Side-chain preferences of a minibinder against a Clan AA aspartic protease

The surface covered by this binder combined exposed hydrophobic side chains from strands, a short helix and several loops with a few charged and polar groups. It belonged to a Clan AA aspartic protease from the TACK group, and the sequence used may represent one domain of that protein.

Target sequence: MGHVEVEVGVGDLEGGKIMRTKALVDTGATLTIIPEDLANKLGLKRVGEKVKVVTASGFEELELSHALIEIGSKRRITPVLISNKIDRVIIGVVTLEAMQLRVNPVTEKLEEFTALFY

Starting minibinder, 91 residues: PEDFEEAVRYIRAGNDRRADRAFGRHLRGTFPAITREFGVKDLDEAEDNFLGAFRVVKYLIKRNGMFRSEEEAFRTYDALLRANLRVLAKQ

Backbone model:
Amino acid sequence: MGHVEVEVGVGDLEGGKIMRTKALVDTGATLTIIPEDLANKLGLKRVGEKVKVVTASGFEELELSHALIEIGSKRRITPVLISNKIDRVIIGVVTLEAMQLRVNPVTEKLEEFTALFY
Amino acid sequence: PEDFEEAVRYIRAGNDRRADRAFGRHLRGTFPAITREFGVKDLDEAEDNFLGAFRVVKYLIKRNGMFRSEEEAFRTYDALLRANLRVLAKQ
Repeated sequence: MGHVEVEVGVGDLEGGKIMRTKALVDTGATLTIIPEDLANKLGLKRVGEKVKVVTASGFEELELSHALIEIGSKRRITPVLISNKIDRVIIGVVTLEAMQLRVNPVTEKLEEFTALFY
Repeated sequence: PEDFEEAVRYIRAGNDRRADRAFGRHLRGTFPAITREFGVKDLDEAEDNFLGAFRVVKYLIKRNGMFRSEEEAFRTYDALLRANLRVLAKQ
């Protein structure tokens, strides 16, 4: 699969400061991962829990937080992880699900989907 | 939160159709009171937030086997929903 890039806004829970950056979409990642430098600039609060994740070098424990994620006209607070080992935001499936977005495998771009609950 | 907890049980059983139906009952039963509590103006967007919070919890259960109980899943859903409705109400 190719890499999917998207421009996103990242903000704190108050939505008062939103910083825009390019992110990589990784459908193999459950939670969105925020670079530590960006999390610090935004003042993201760590909730005191760590989540074990699989990386190329094995397992890491990353701090859990929440962030406002903006893609296009949609914004949602979702759980995120904070890492000092990445330099770009990685958008995970939980954020895509919260925003009703999916990766179109042909165009390799994000698209909206509508699901009906009945 | 009986309907929500029923939805969680169906998710664990792999029955997404019934899980979605049970959540639909929870959504309809709680939407007026919660949207009134937060004073949200855009009700369509509020509904999208209800759906989004449920999707997050559903994915976490299915992909990661998360939550020790249906009550824990509900508390996570409810906290996430309320955080998002506070943001929506400010707009």

At the start, binder helix 3 placed Glu45 and Asn49 against target Arg76, Leu51 and Phe54 against target Phe117, and Arg55, Val56, Tyr59 and Leu60 along the target helix bearing Val93, Val94, Glu97 and Ala98. Binder helix 4 met target Ile77 through Asn84 and Val87.

All structures here were modeled, so every effect on binding was a prediction rather than a measurement. Each step mutated the best design so far, called the reference, and only improvements were carried forward.

Step 1. The predicted verdict on Leu80Tyr was essentially unchanged binding. Leu80, on binder helix 4, had only grazed target Ile77, Thr78 and Pro79. Tyrosine rested against these and target His66, to which it also hydrogen-bonded. Among other shifts, binder Leu51 and Phe54 lost contact with target Phe117, so gains and losses may have canceled. Leucine stayed.

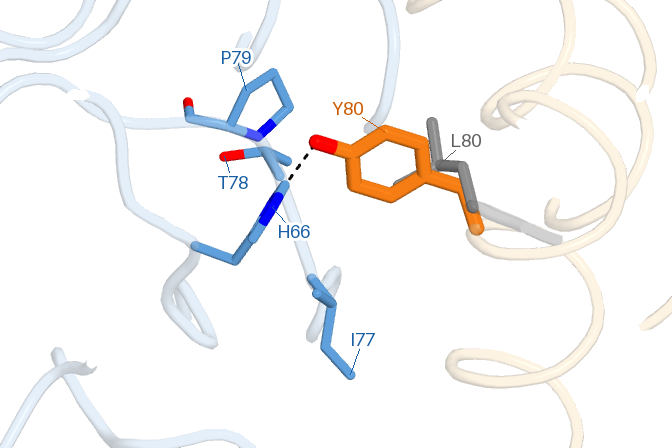
Leu80Tyr beside target His66, Ile77, Thr78 and Pro79, with the old side chain in gray, the new one in orange and target residues in blue. The close-ups each come from a single predicted structure, whose polar contacts are dashed; the text follows the consensus of the predictions, so the two can differ.

Step 2. For the Asn49Lys variant, binding was expected to be weaker than the reference's. Asn49, on binder helix 3, had lain against target Arg76. Lysine hydrogen-bonded to the backbone of target Arg75 but brought a positive charge close to Arg76. The salt bridges from binder Glu45 to target Arg76 and from binder Arg55 to target Glu97 disappeared, suggesting that repulsion had unsettled the helix.

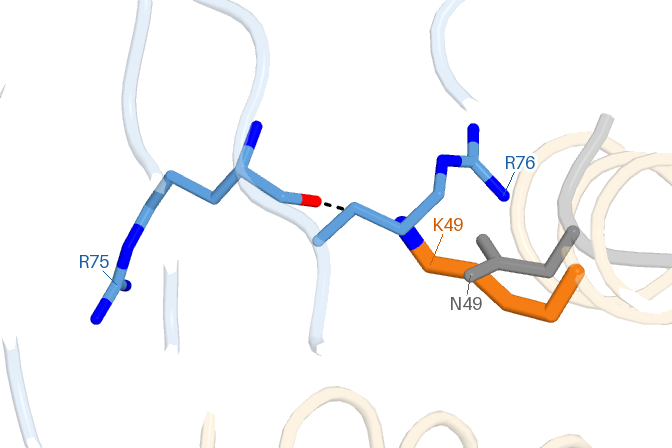
Asn49Lys with target Arg75 and Arg76.

Step 3. In terms of binding the target, Arg21Tyr was predicted to leave the binder on par with the reference. Neither side chain made a lasting target contact from this position on helix 2, which probably explained the indifference. Binder Phe54 slipped off target Phe117 at no evident cost, and arginine was retained.

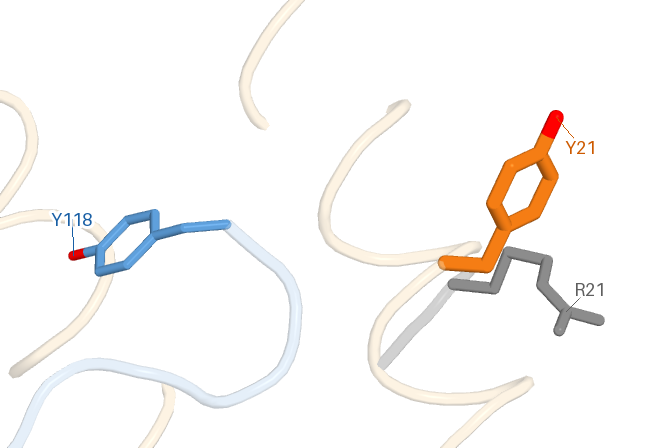
Arg21Tyr with target Tyr118.

Step 4. Glu45Leu gave what was likely a poorer binder than the reference, as modeled. The glutamate on helix 3 had formed a salt bridge with target Arg76, whereas uncharged leucine found no stable partner. Binder Asp48 took up a salt bridge to Arg76 and binder Asn49 a hydrogen bond, but these apparently could not replace the original pairing.

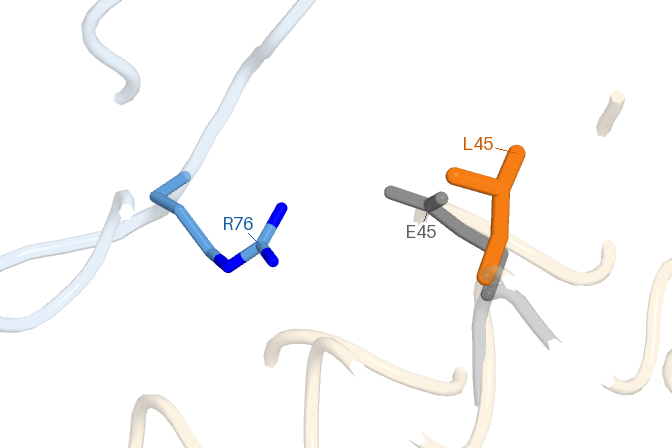
Glu45Leu with target Arg76.

Step 5. Versus the reference, Asp48Glu was computed to bind about equally well. Asp48, on binder helix 3, had scarcely reached target Arg76 and Gln100. Glutamate, longer by one methylene, formed a salt bridge with Arg76. This perhaps added little because the arginine was already paired with binder Glu45, and the mutation was not kept.

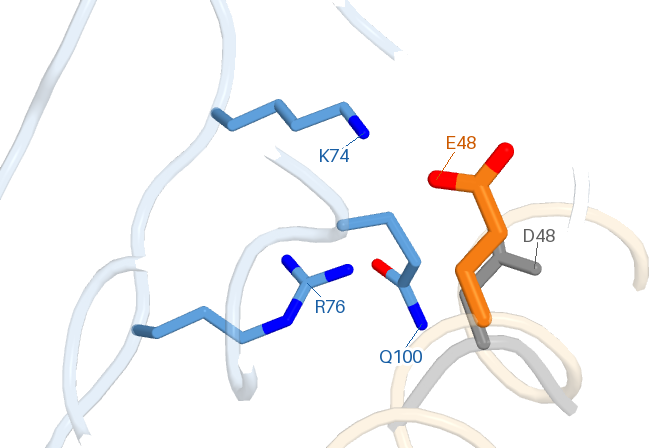
Asp48Glu with target Lys74, Arg76 and Gln100.

Step 6. Basically, Glu45Arg pushed predicted binding downward. Reversing the charge removed the salt bridge to target Arg76, and the new arginine settled on no target residue. Binder Asn49 also lost its contact with Arg76. As with leucine, the simplest inference was that position 45 needed its negative charge.

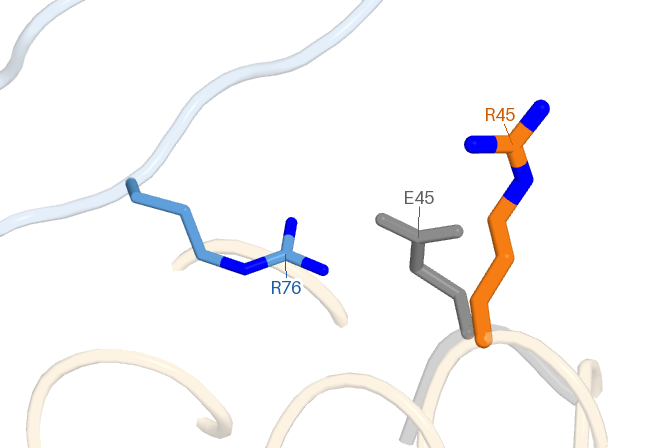
Glu45Arg with target Arg76.

Step 7. The computed verdict on Val87Thr was reduced binding. Val87, on binder helix 4, had sat against target Ile77, while threonine only brushed target Leu13, Leu68 and Ile77. The two side chains are similar in shape, but threonine has a hydroxyl in place of a methyl, which probably suited these hydrocarbon neighbors poorly.

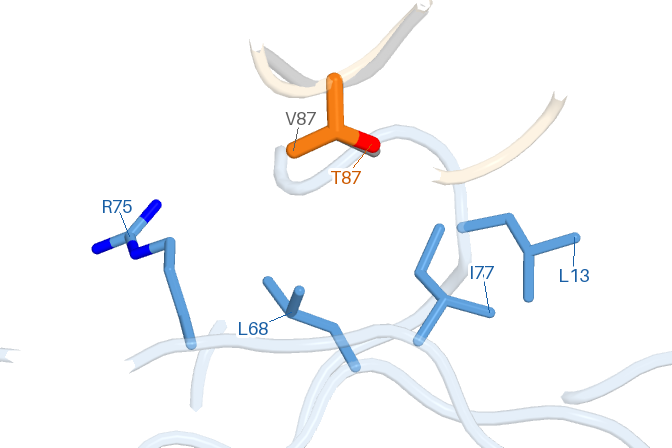
Val87Thr with target Leu13, Leu68, Arg75 and Ile77.

Step 8. For the Asp48Asn variant, binding was expected to be stronger than the reference's. Where aspartate had made only glancing contact with target Arg76 and Gln100, Asn48 formed a backbone hydrogen bond with Gln100. Farther away, binder Val87 gained contact with target Leu68. Since aspartate and glutamate had fared alike, a neutral amide may have seated this part of helix 3 better than either acid. This variant became the reference.

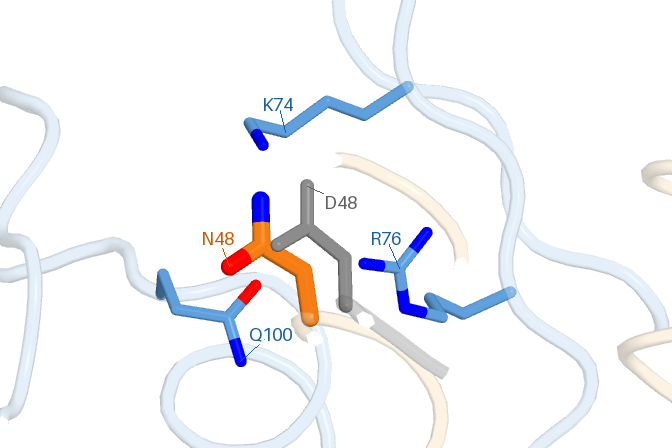
Asp48Asn with target Lys74, Arg76 and Gln100.

Step 9. In terms of modeled binding, Phe54Tyr left the binder level with the reference. Either ring on helix 3 leaned on target Phe117, so the added hydroxyl seemed to offer nothing useful. Binder Arg21 lost a contact with target Tyr118 without apparent penalty. Phenylalanine remained.

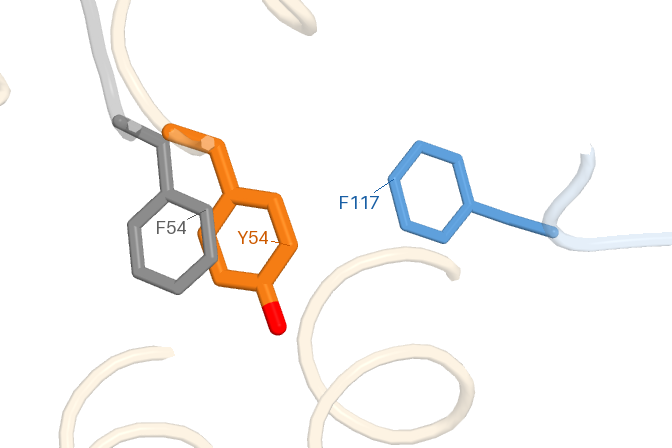
Phe54Tyr with target Phe117.

Step 10. Arg55Phe and Tyr59Leu together gave what was predicted to be a better binder than the reference. On helix 3, Phe55 gave up arginine's salt bridge to target Glu97 but still lay against that residue and also reached target Ala115. Leu59 kept tyrosine's contacts with target Val93, Val94 and Glu97, and binder Arg63 settled against Val93. A more hydrophobic face plausibly outweighed the lost charge pair, although neither mutation could be credited alone. Both entered the reference.

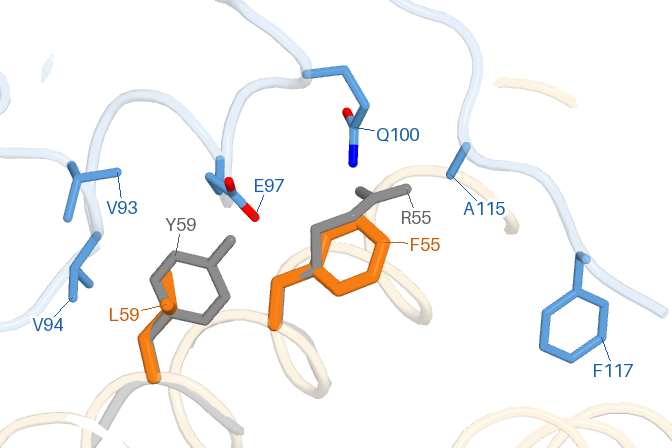
Arg55Phe and Tyr59Leu with target Val93, Val94, Glu97, Gln100, Ala115 and Phe117.

Step 11. Versus the reference, Glu45Gln was computed to bind worse. Glutamine preserved the size and much of the polarity of glutamate, yet the salt bridge with target Arg76 dwindled to a faint contact. Taken with leucine and arginine, this close analog pointed to the negative charge itself as the useful feature.

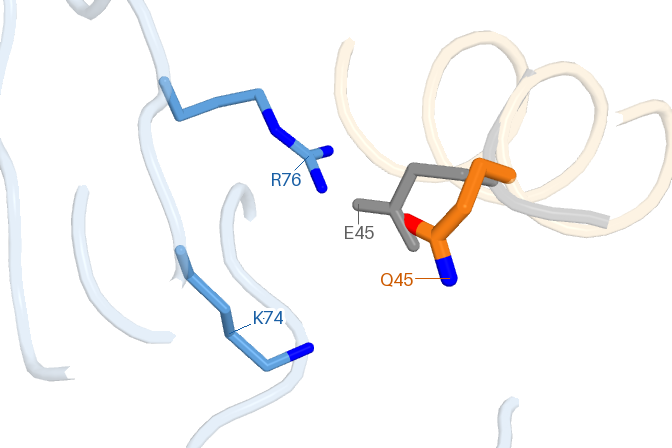
Glu45Gln with target Lys74 and Arg76.

Step 12. Basically, Gly52Ala combined with Phe55Leu pushed predicted binding downward. Gly52, on binder helix 3, had just skimmed target Glu97, Ala98 and Gln100, whereas alanine pressed against target Arg76 and Ala98. Leu55 lost the ring's contact with target Ala115 and hardly met Glu97. Binder Asn48 also let go of Gln100, and binder Phe23 of target Phe117. Either crowding at 52 or thinner packing at 55 could have been responsible.

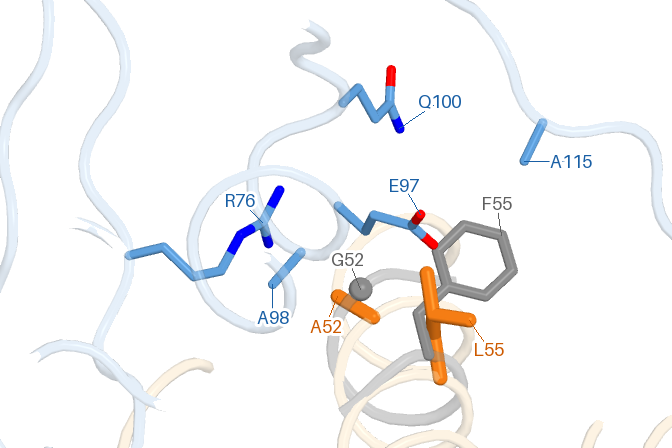
Gly52Ala and Phe55Leu with target Arg76, Glu97, Ala98, Gln100 and Ala115.

Step 13. The predicted verdict on Leu59Met with Asn84Gln was greatly reduced binding. On helix 3, methionine kept leucine's contact with target Val93 but not those with Val94 and Glu97. On helix 4, glutamine still touched target Ile77 but lost asparagine's hydrogen bond to its backbone. A new hydrogen bond from binder Lys90 to the backbone of target Glu14 did not compensate. Both longer side chains may have fitted poorly, but their effects could not be separated.

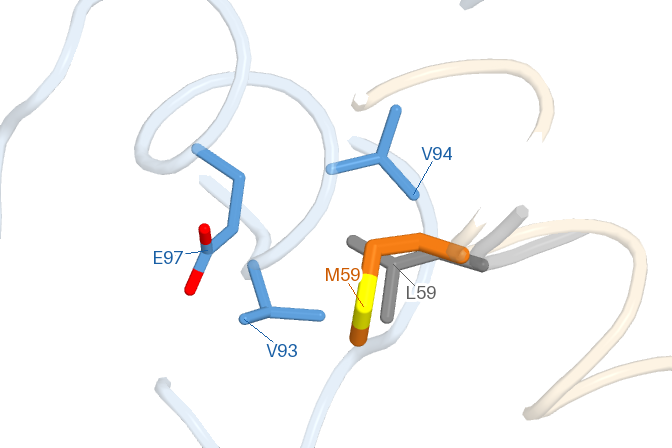
Leu59Met with target Val93, Val94 and Glu97.

Step 14. For the Gly52Met variant, binding was expected to be far weaker than the reference's. Methionine lodged against target Glu97 and Ala98, which glycine had only skimmed. Meanwhile, binder Asn48 lost its hydrogen bond with target Gln100, and binder Asn49 and Phe23 parted from target Arg76 and Phe117, respectively. Binder Glu72 also came near the like-charged target Glu49. The added bulk probably levered helix 3 out of position.

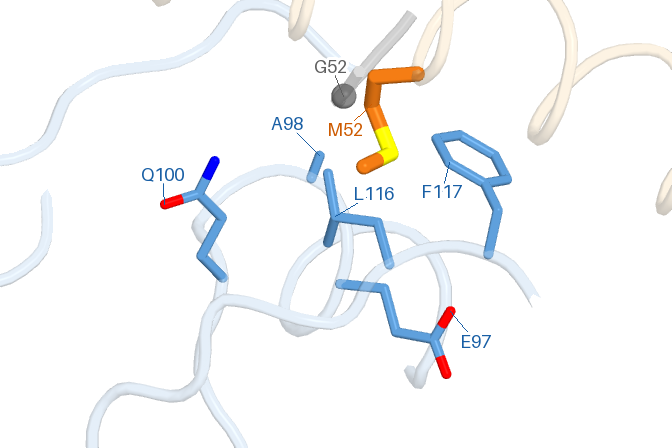
Gly52Met with target Glu97, Ala98, Gln100, Leu116 and Phe117.

Step 15. In terms of binding the target, Gly52Ala alone was predicted to make the binder far inferior to the reference. Alanine again met target Arg76 and Ala98, while binder Asn48 lost its hold on target Gln100 and binder Asn49 left Arg76. Even a methyl group thus appeared too large. This mutation could have accounted for the decline in step 12, although the contacts did not explain why that pair suffered less.

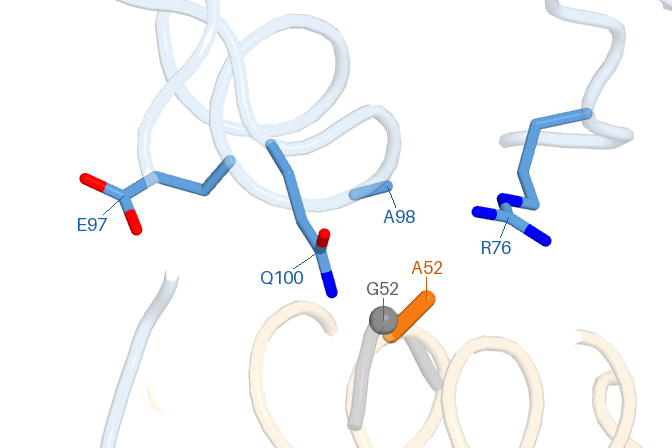
Gly52Ala with target Arg76, Glu97, Ala98 and Gln100.

Step 16. Ala83Trp gave a binder likely on par with the reference, as modeled. Alanine on helix 4 had hardly reached target Ile77, whereas tryptophan spread across target Leu13, His66 and Ile77. The site evidently had room for a large ring, but the contacts did not reveal why the extra packing brought no gain. Alanine was retained.

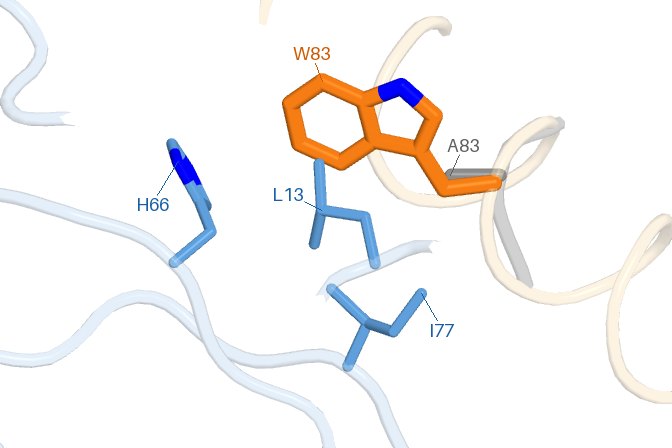
Ala83Trp with target Leu13, His66 and Ile77.

Step 17. Versus the reference, Leu51Ile was computed to bind better. Both isomers, on helix 3, rested against target Ala115 and Phe117. The new contacts arose elsewhere, between binder Arg28 and target Tyr118 and between binder Phe55 and target Phe113. Branching closer to the backbone may have let this target loop fit more snugly, and the mutation was kept.

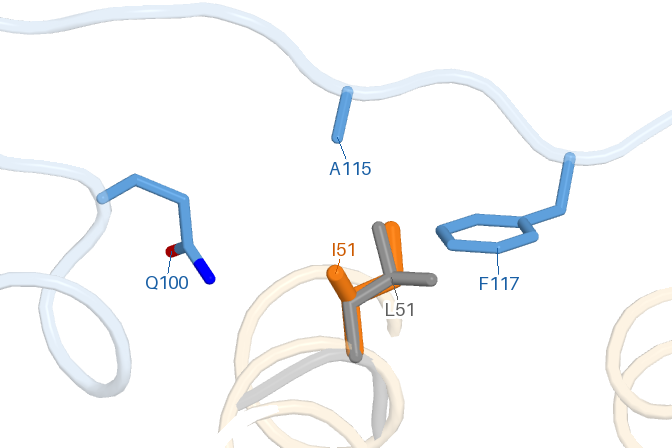
Leu51Ile with target Gln100, Ala115 and Phe117.

The best design overall carried Asp48Asn, Leu51Ile, Arg55Phe and Tyr59Leu. It was predicted to bind far better than the start, and its interface was modeled with confidence.

Final sequence: PEDFEEAVRYIRAGNDRRADRAFGRHLRGTFPAITREFGVKDLDEAENNFIGAFFVVKLLIKRNGMFRSEEEAFRTYDALLRANLRVLAKQ

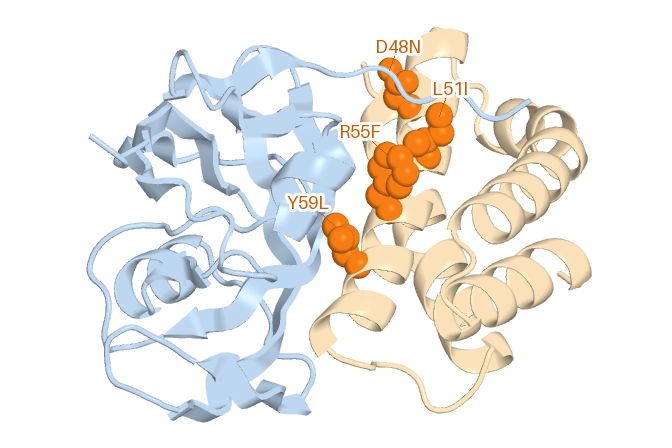
The whole final complex, with the target in pale blue, the binder in pale orange and the side chains that differ from the start as orange spheres.

Taken together, the predictions favored a closely fitted, largely hydrophobic face on binder helix 3. Ile51 and the aromatic rings at 54 and 55 covered the target loop around Phe117, supported by Asp20, Phe23 and Arg28 from helix 2. Binder Val56 and Leu59 covered the region around target Val94, with the benefit of Phe55 and Leu59 seen only as a pair. On helix 4, the favored design used nonpolar Val87 against target Leu68 and Ile77, and the short amide of Asn84 to reach the Ile77 backbone.

At the polar end of helix 3, the predictions favored an acid at binder position 45 for target Arg76, neutral asparagines at 48 and 49 beside target Gln100 and Arg76, and glycine at 52. Larger aromatic residues at binder positions 80 and 83 were tolerated without benefit. The changes to avoid, by these predictions, were removing the negative charge at 45, adding a positive charge at 49, making 87 polar, lengthening 59 and 84 together, and placing even a small side chain at 52.